Engineer: A phenylalanine on a strand marks this site on the CP4-like integrase from Enterobacteriaceae. The target sequence is: MKLNARQVDTAKPREKAYQLADGAGLYLEVVPSGSRYWRMKYRFNGKEKRMAFGVYPAVSLAQARALRNKAKKKLAEGIDPSFAKK

The starting binder, a nanobody, is: EVQLQASGGGFVQPGGSLRLSCAASGSTFLPSLIGWFRQAPGKEREFVSAINDDGGTTSYYADSVKGRFTISRDNSKNTVYLQMNSLRAEDTATYYCAPLGTFYDEDNPDYWGQGTQVTVSS

This is the structural model for those sequences.
């Protein structure tokens, strides 16, 4: 189920960190301090990995989705996005 | 690959002020989108402030620092500043600056750097 901008903007911290999925590995992690982090779960060379795209609101939902799409393209080319030189 | 270095931390009494600086290592230019984060011992790292210089200047603040902290960017000095006023004991932490809006491995200590310690004590 995809997120909408209202869900992201109104996400409130809880006792434990929790995640809101947008699909294709992208999710928003809301930590107890109230920080809201964009992260992507992916696989590379048979290993599950995670990368960070930044923090809401400095990185918008639209920007996070664009980064996910760029990361998926690099993965399709056999490149680990988190270690990419350029 | 951009590595940022935070500096300007120190000891200060409650109600005091400090200005932190964030500069790129070597001859690398600063990225457009830079964020400040902080981490106290035994606590999770939290967002503090960010600045985007992408055709205009937009600043972002966590609710806990809004009205007390001001982020700014001086392109002539290739530096982002965090002006911290009205400091409180709960602002005590190691402060880090980091680029945002691209791919990062946040588990790599090189992404965060050493940070700069801010201690607010009565």
């Amino acid at each position: 189920m995809k997120l909408n901008a209202r869900q992201v903007d109104t996400a409130k911290p809880r006792e434990k960190a929790y995640q809101l999925a947008d699909g294709a590995g992208l999710y928003l992690e809301v930590v107890p301090s109230g920080s809201r982090y964009w992260r992507m779960k992916y696989r590379f060379n048979g290993k599950e990995k995670r990368m960070a795209f930044g923090v809401y609101p400095a990185v918008s939902l639209a920007q996070a989705r664009a980064l996910r799409n760029k990361a998926k393209k690099k993965l399709a080319e056999g490149i680990d996005p988190s270690f990419a030189k350029k | 690959e951009v590595q940022l270095q935070a500096s300007g931390g120190g000891f200060v009494q409650p109600g005091g002020s400090l200005r932190l600086s964030c500069a790129a290592s070597g001859s690398t230019f600063l990225p457009s989108l830079i964020g400040w984060f902080r981490q106290a011992p035994g606590k999770e790292r939290e967002f503090v402030s960010a600045i985007n210089d992408d055709g205009g200047t937009t600043s972002y603040y966590a609710d806990s620092v809004k009205g007390r902290f001001t982020i700014s960017r001086d392109n002539s000095k290739n530096t982002v500043y965090l002006q911290m006023n009205s400091l409180r004991a709960e602002d005590t932490a190691t402060y880090y600056c980091a680029p945002l809006g691209t791919f990062y491995d946040e588990d790599n200590p090189d992404y965060w750097g050493q940070g700069t310690q801010v201690t607010v004590s009565s």

Analyst: Every structure and binding outcome here comes from computation, not measurement. Numbering runs sequentially along each chain. Each mutant is compared with the reference, the best binder so far.

Engineer: In the binder's CDR3, Tyr104 makes a backbone hydrogen bond with target Ala52, and Glu106 forms salt bridges with target Arg39 and Arg50. True or false: Tyr104Ile/Glu106Lys weakens predicted binding.

Analyst: True, and no reliable pose emerges. Lysine facing two arginines plausibly turns attraction into repulsion, though either substitution could be responsible.

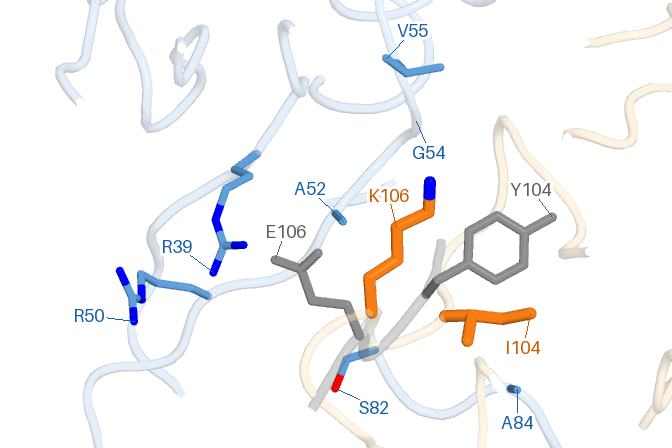
Tyr104Ile/Glu106Lys near target Arg39, Arg50 and Ala52, with old side chains gray, new ones orange and target residues blue. Only one of the repeated predictions is pictured each time, with dashes for its possible hydrogen bonds; the discussion ignores those that don't recur across predictions.

Engineer: What does Tyr104Asp alone, at that backbone bond to target Ala52, do to affinity?

Analyst: It reduces predicted affinity and leaves the pose uncertain. Aspartate can make the same backbone bond, so the tyrosine side chain probably matters too.

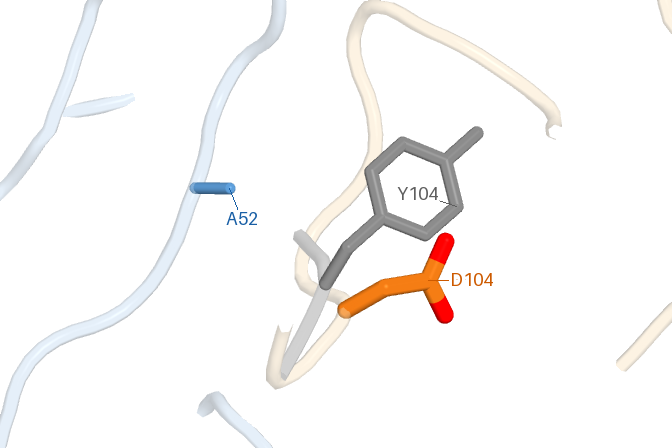
Tyr104Asp beside target Ala52.

Engineer: Leu33 in CDR1 rests on target Ala58. Thr102 grazes target Ala52, Phe53 and Leu67, while Phe103 packs against target Met51, Phe53, Leu67, Lys70, Ala71, Lys74 and Pro81. What happens with Leu33Met/Thr102Val/Phe103Val?

Analyst: Predicted affinity falls, with no dependable pose. Valine may be too small for that largely hydrophobic pocket, but the three effects cannot be separated.

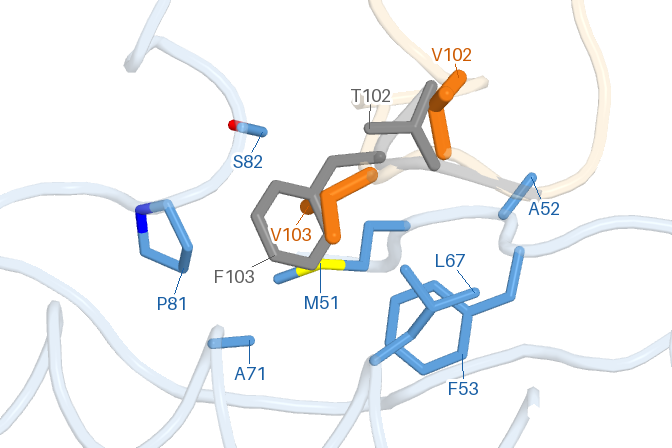
Thr102Val and Phe103Val near target Met51, Phe53, Leu67 and Pro81.

Engineer: Leu100 brushes target Phe53, Gly54, Val55, Ala58 and Val59. True or false: Leu33Phe/Leu100Val/Thr102Asp is expected to bind less well than the reference.

Analyst: True. The placement is unresolved, but a charge at binder position 102 could be costly beside nonpolar target residues.

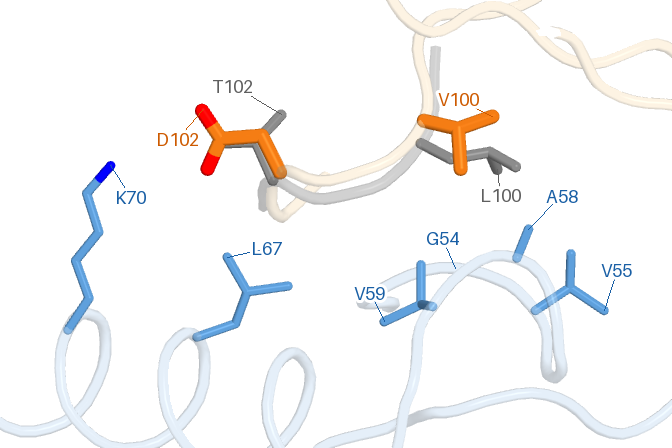
Leu100Val and Thr102Asp near target Val55, Val59 and Leu67.

Engineer: Gly101 bonds backbone to backbone with target Phe53. What does Leu100Ile/Gly101Ser/Thr102Ser do to affinity?

Analyst: It lowers it in the model, again without a settled pose. Glycine may allow a close approach that serine hinders, though its neighbours change too.

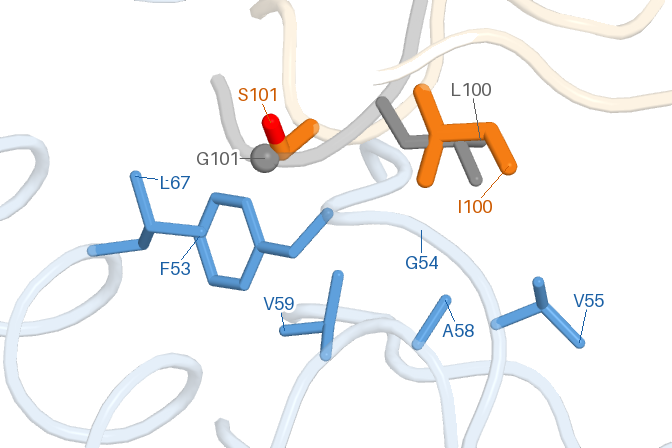
Leu100Ile and Gly101Ser near target Phe53, Gly54 and Val55.

Engineer: Asp107 forms a salt bridge with target Arg50. What happens when Leu100Gly/Thr102Asn/Asp107Ser is introduced?

Analyst: Computed affinity falls, and the binding geometry is unclear. Losing both a nonpolar side chain and a charge partner could contribute.

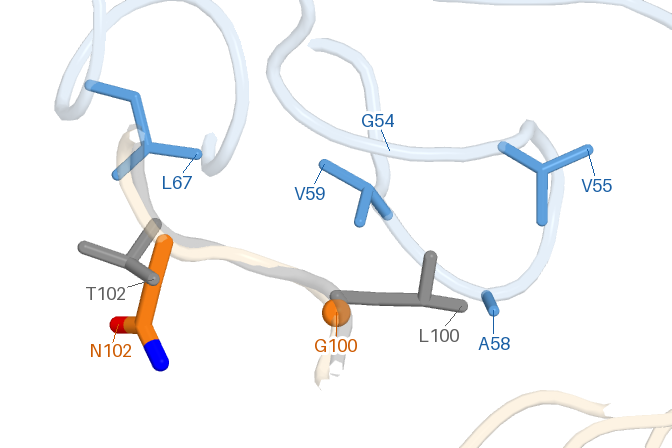
Leu100Gly and Thr102Asn near target Val55, Val59 and Leu67.

Engineer: Leu33Asp/Leu100Tyr/Tyr104His alters the residues facing target Ala58, Gly54 and Ala52. True or false: predicted binding weakens.

Analyst: True, by a wide margin, and no trustworthy pose remains. A charge against target Ala58 or crowding by the new tyrosine might explain it, but no substitution is isolated.

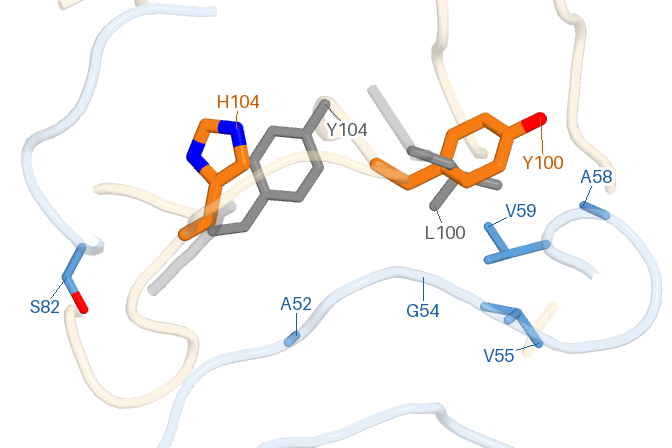
Leu100Tyr and Tyr104His near target Ala52, Gly54 and Val55.

Engineer: Thr102 only skims target Ala52, Phe53 and Leu67. What does Thr102Ile do to affinity?

Analyst: It raises predicted affinity, so this mutant becomes the reference. Isoleucine skims the same residues, but binder Tyr104 now packs on target Ala52 and Phe53, while binder Glu46 leaves target Ser33. Replacing a hydroxyl with hydrocarbon probably suits this nonpolar patch and may help seat the loop.

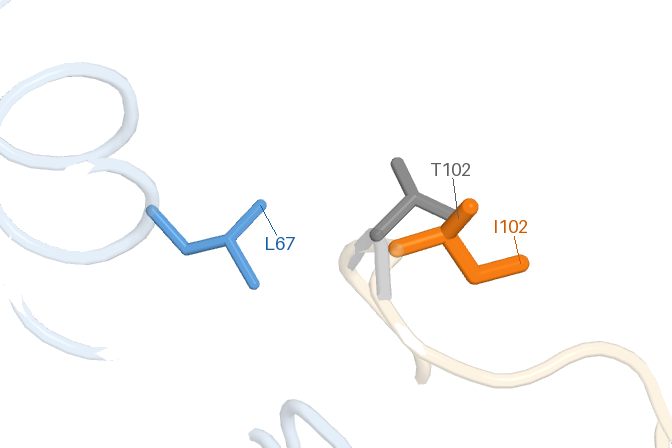
Thr102Ile beside target Leu67.

Engineer: Phe103 occupies the pocket around target Met51 and Phe53, while Phe29 in CDR1 and Asp110 in CDR3 make no lasting contact. What happens with Phe29Ser/Phe103Ile/Asp110Trp?

Analyst: Predicted affinity rises sharply, and all three carry forward. Ile103 keeps most of the pocket contacts, losing target Leu67 and gaining Ser82. Trp110 grazes target Lys85, Ser29 makes no steady contact, and the binder's framework Phe37 shifts from target Tyr37 to Val55. A branched side chain may fit the pocket better, though this mutant cannot assign credit.

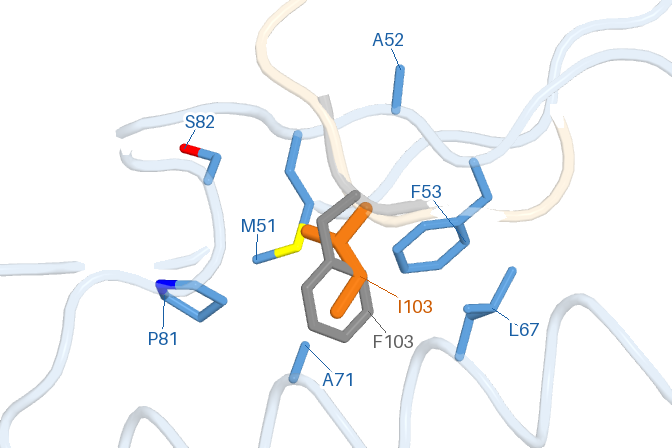
Phe103Ile among target Met51, Phe53, Ala71, Pro81 and Ser82.

Engineer: Ile103 sits against target Met51, Phe53, Lys70, Ala71, Pro81 and Ser82. True or false: the reversion Ile103Phe weakens predicted binding.

Analyst: True, and greatly, which isolates isoleucine's value. The ring reaches target Leu67 and Lys74 but loses Ser82. Binder Trp110 settles on target Lys85, and binder Phe37 leaves target Val55. Shape apparently matters more than bulk in this pocket.

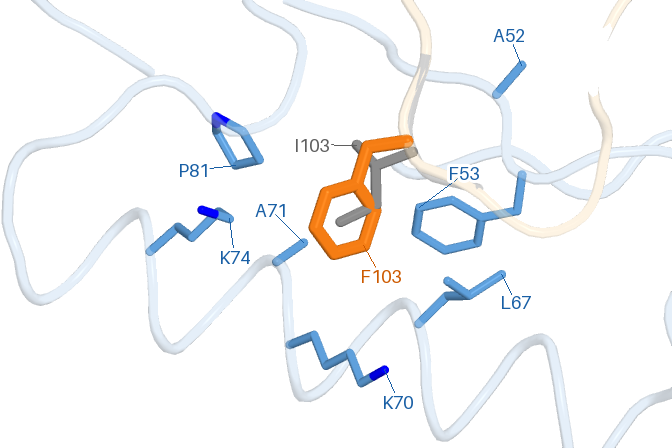
Ile103Phe among target Phe53, Leu67, Lys70, Lys74 and Pro81.

Engineer: Leu100 lightly touches target Phe53, Gly54 and Val59. What does Leu100Ser do to affinity?

Analyst: It cuts predicted affinity steeply. Serine grazes those residues and target Val55, while binder Ile103 loses target Ser82 and binder Phe37 regains target Tyr37. These shifts hardly explain so large a drop. Leucine may shield the strand from water or support the loop's shape.

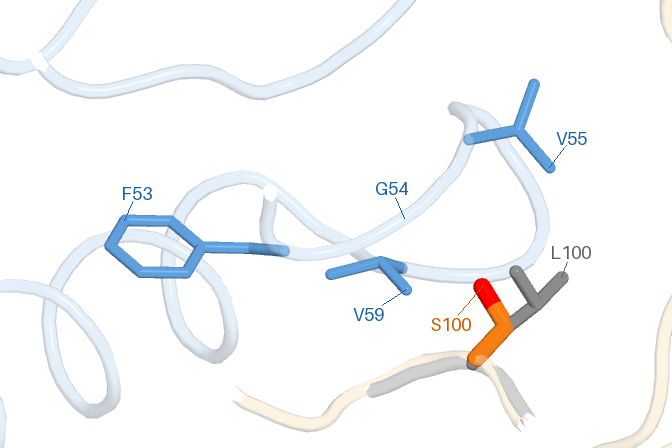
Leu100Ser near target Phe53, Gly54, Val55 and Val59.

Engineer: Glu106 pairs with target Arg39 and Arg50, and Trp110 brushes target Lys85. What happens with Glu106Gln/Trp110Arg?

Analyst: Modelled affinity falls a long way. Gln106 keeps only its packing on target Ala52, Arg110 finds no steady partner, and binder Tyr104 loses its packing on the strand. The missing salt bridges are a likely cause, although arginine near the target's lysines may also hurt.

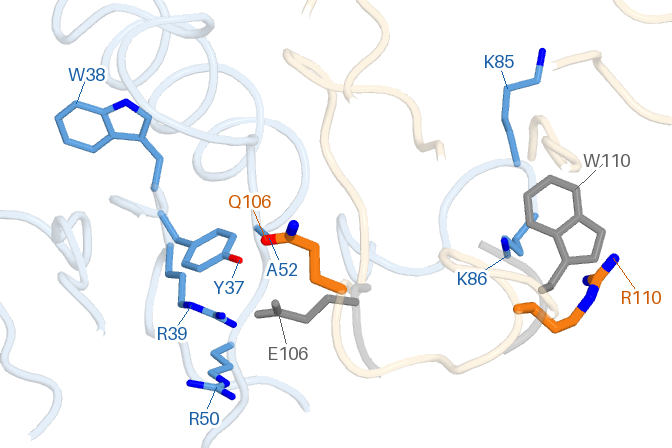
Glu106Gln/Trp110Arg near target Arg39, Arg50, Lys85 and Lys86.

Engineer: Leu33 rests on target Ala58, and Asn108 in CDR3 just reaches target Ala84. True or false: Leu33Ile/Asn108Asp weakens predicted binding.

Analyst: False; predicted binding improves, and this becomes the reference. Asp108 forms a salt bridge with target Lys86, and Ile33 grazes target Ala58, Val59 and Gln63. Binder Asn52 in CDR2 gains a hydrogen bond to the target's Ala58 backbone, and binder Ile103 reaches target Leu67. The new charge pair is a plausible source of the gain.

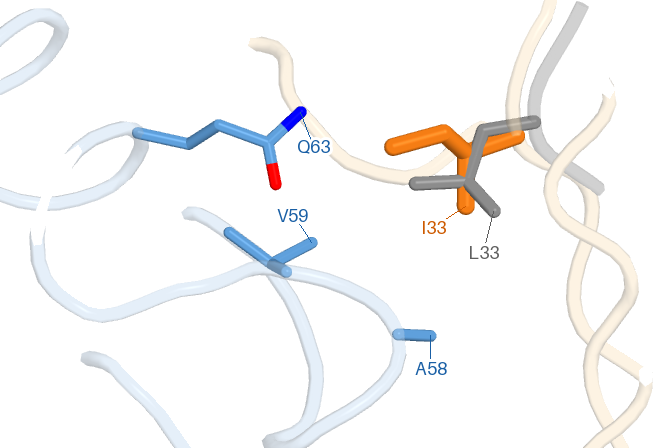
Leu33Ile near target Ala58, Val59 and Gln63.

Engineer: Ile102 skims target Leu67 and the strand, Tyr104 covers target Ala52, Phe53 and Gly54, and Trp110 now lies on target Ala84 and Lys86. What does Ile102Val/Tyr104Arg/Trp110Phe do to affinity?

Analyst: It greatly reduces predicted affinity. Val102 keeps the same light contacts, Arg104 retains the backbone bond without the packing, and Phe110 holds only target Lys86. Lost aromatic surface probably contributes, as may positive charge near the target's arginines.

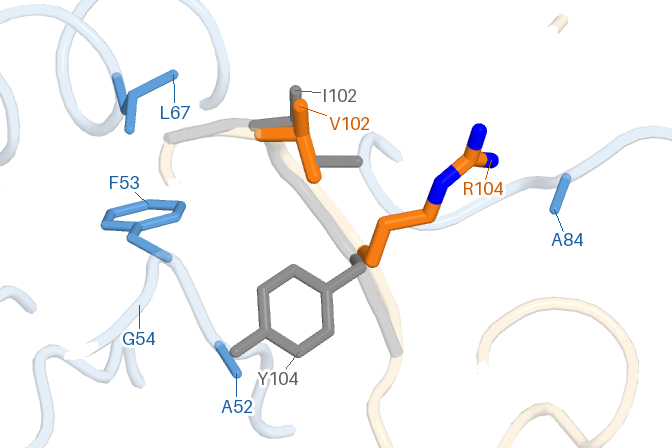
Ile102Val and Tyr104Arg near target Ala52, Phe53, Gly54 and Leu67.

Engineer: Ile33 lightly contacts target Ala58, Val59 and Gln63. What happens with the reversion Ile33Leu?

Analyst: Predicted affinity holds about steady, and the reference keeps isoleucine. Leucine packs on target Ala58 again, while binder Asn52 loses its hydrogen bond and binder Ile103 leaves target Leu67. Those contacts seem dispensable, which points to Asn108Asp as the source of the earlier gain.

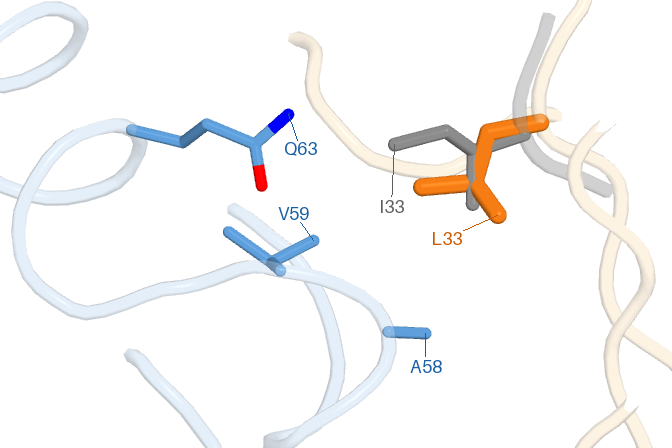
Ile33Leu near target Ala58, Val59 and Gln63.

Engineer: Ile102 and Tyr104 both lie near target Ala52 and Phe53. True or false: Ile102Val/Tyr104Lys weakens predicted binding, with Trp110 kept.

Analyst: True, and severely. Val102 touches what isoleucine did, while Lys104 keeps the backbone bond but loses the packing on the strand. As with arginine, the missing ring and added charge are likely causes, though valine's share is not isolated.

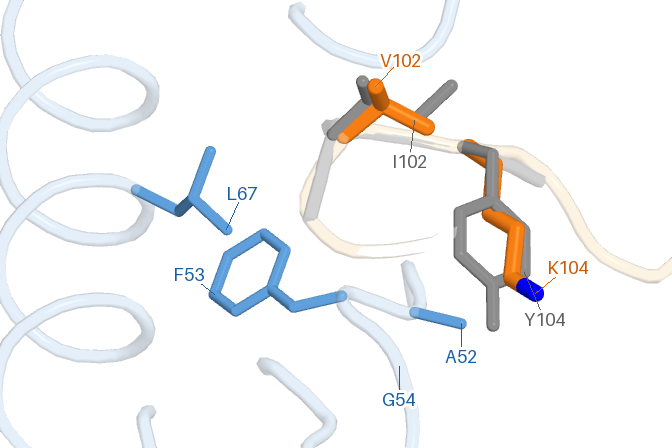
Ile102Val/Tyr104Lys near target Ala52, Phe53, Gly54 and Leu67.

Engineer: Which design is best overall?

Analyst: The one carrying Phe29Ser/Leu33Ile/Thr102Ile/Phe103Ile/Asn108Asp/Asp110Trp. It has a confidently modelled interface and is predicted to bind far better than the start. Its sequence is: EVQLQASGGGFVQPGGSLRLSCAASGSTSLPSIIGWFRQAPGKEREFVSAINDDGGTTSYYADSVKGRFTISRDNSKNTVYLQMNSLRAEDTATYYCAPLGIIYDEDDPWYWGQGTQVTVSS

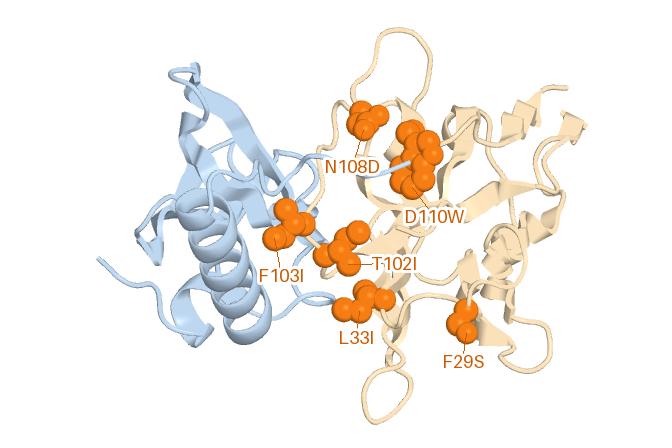
The whole final complex, with the target pale blue, the binder pale orange and side chains that differ from the start as orange spheres.

Engineer: What does this target want from a binder?

Analyst: The predictions favor a CDR3 that lies along the target strand, with backbone bonds from Gly101 to target Phe53 and from Tyr104 to target Ala52. They favor nonpolar Leu100 and Ile102, branched Ile103 in the pocket, and the Tyr104 ring over the strand. Acidic Glu106 and Asp108 meet target Arg39, Arg50 and Lys86, while Trp110 covers target Ala84 and Lys86. The binder's framework Phe37, Phe47 and Tyr60 add aromatic packing, and position 33 accepts leucine or isoleucine.

They disfavor serine at binder position 100, phenylalanine at 103 and aspartate at 104. On the weaker evidence of combined substitutions, they also argue against removing the charge at 106 or placing positive residues at 104, 106 or 110, near an already basic target surface.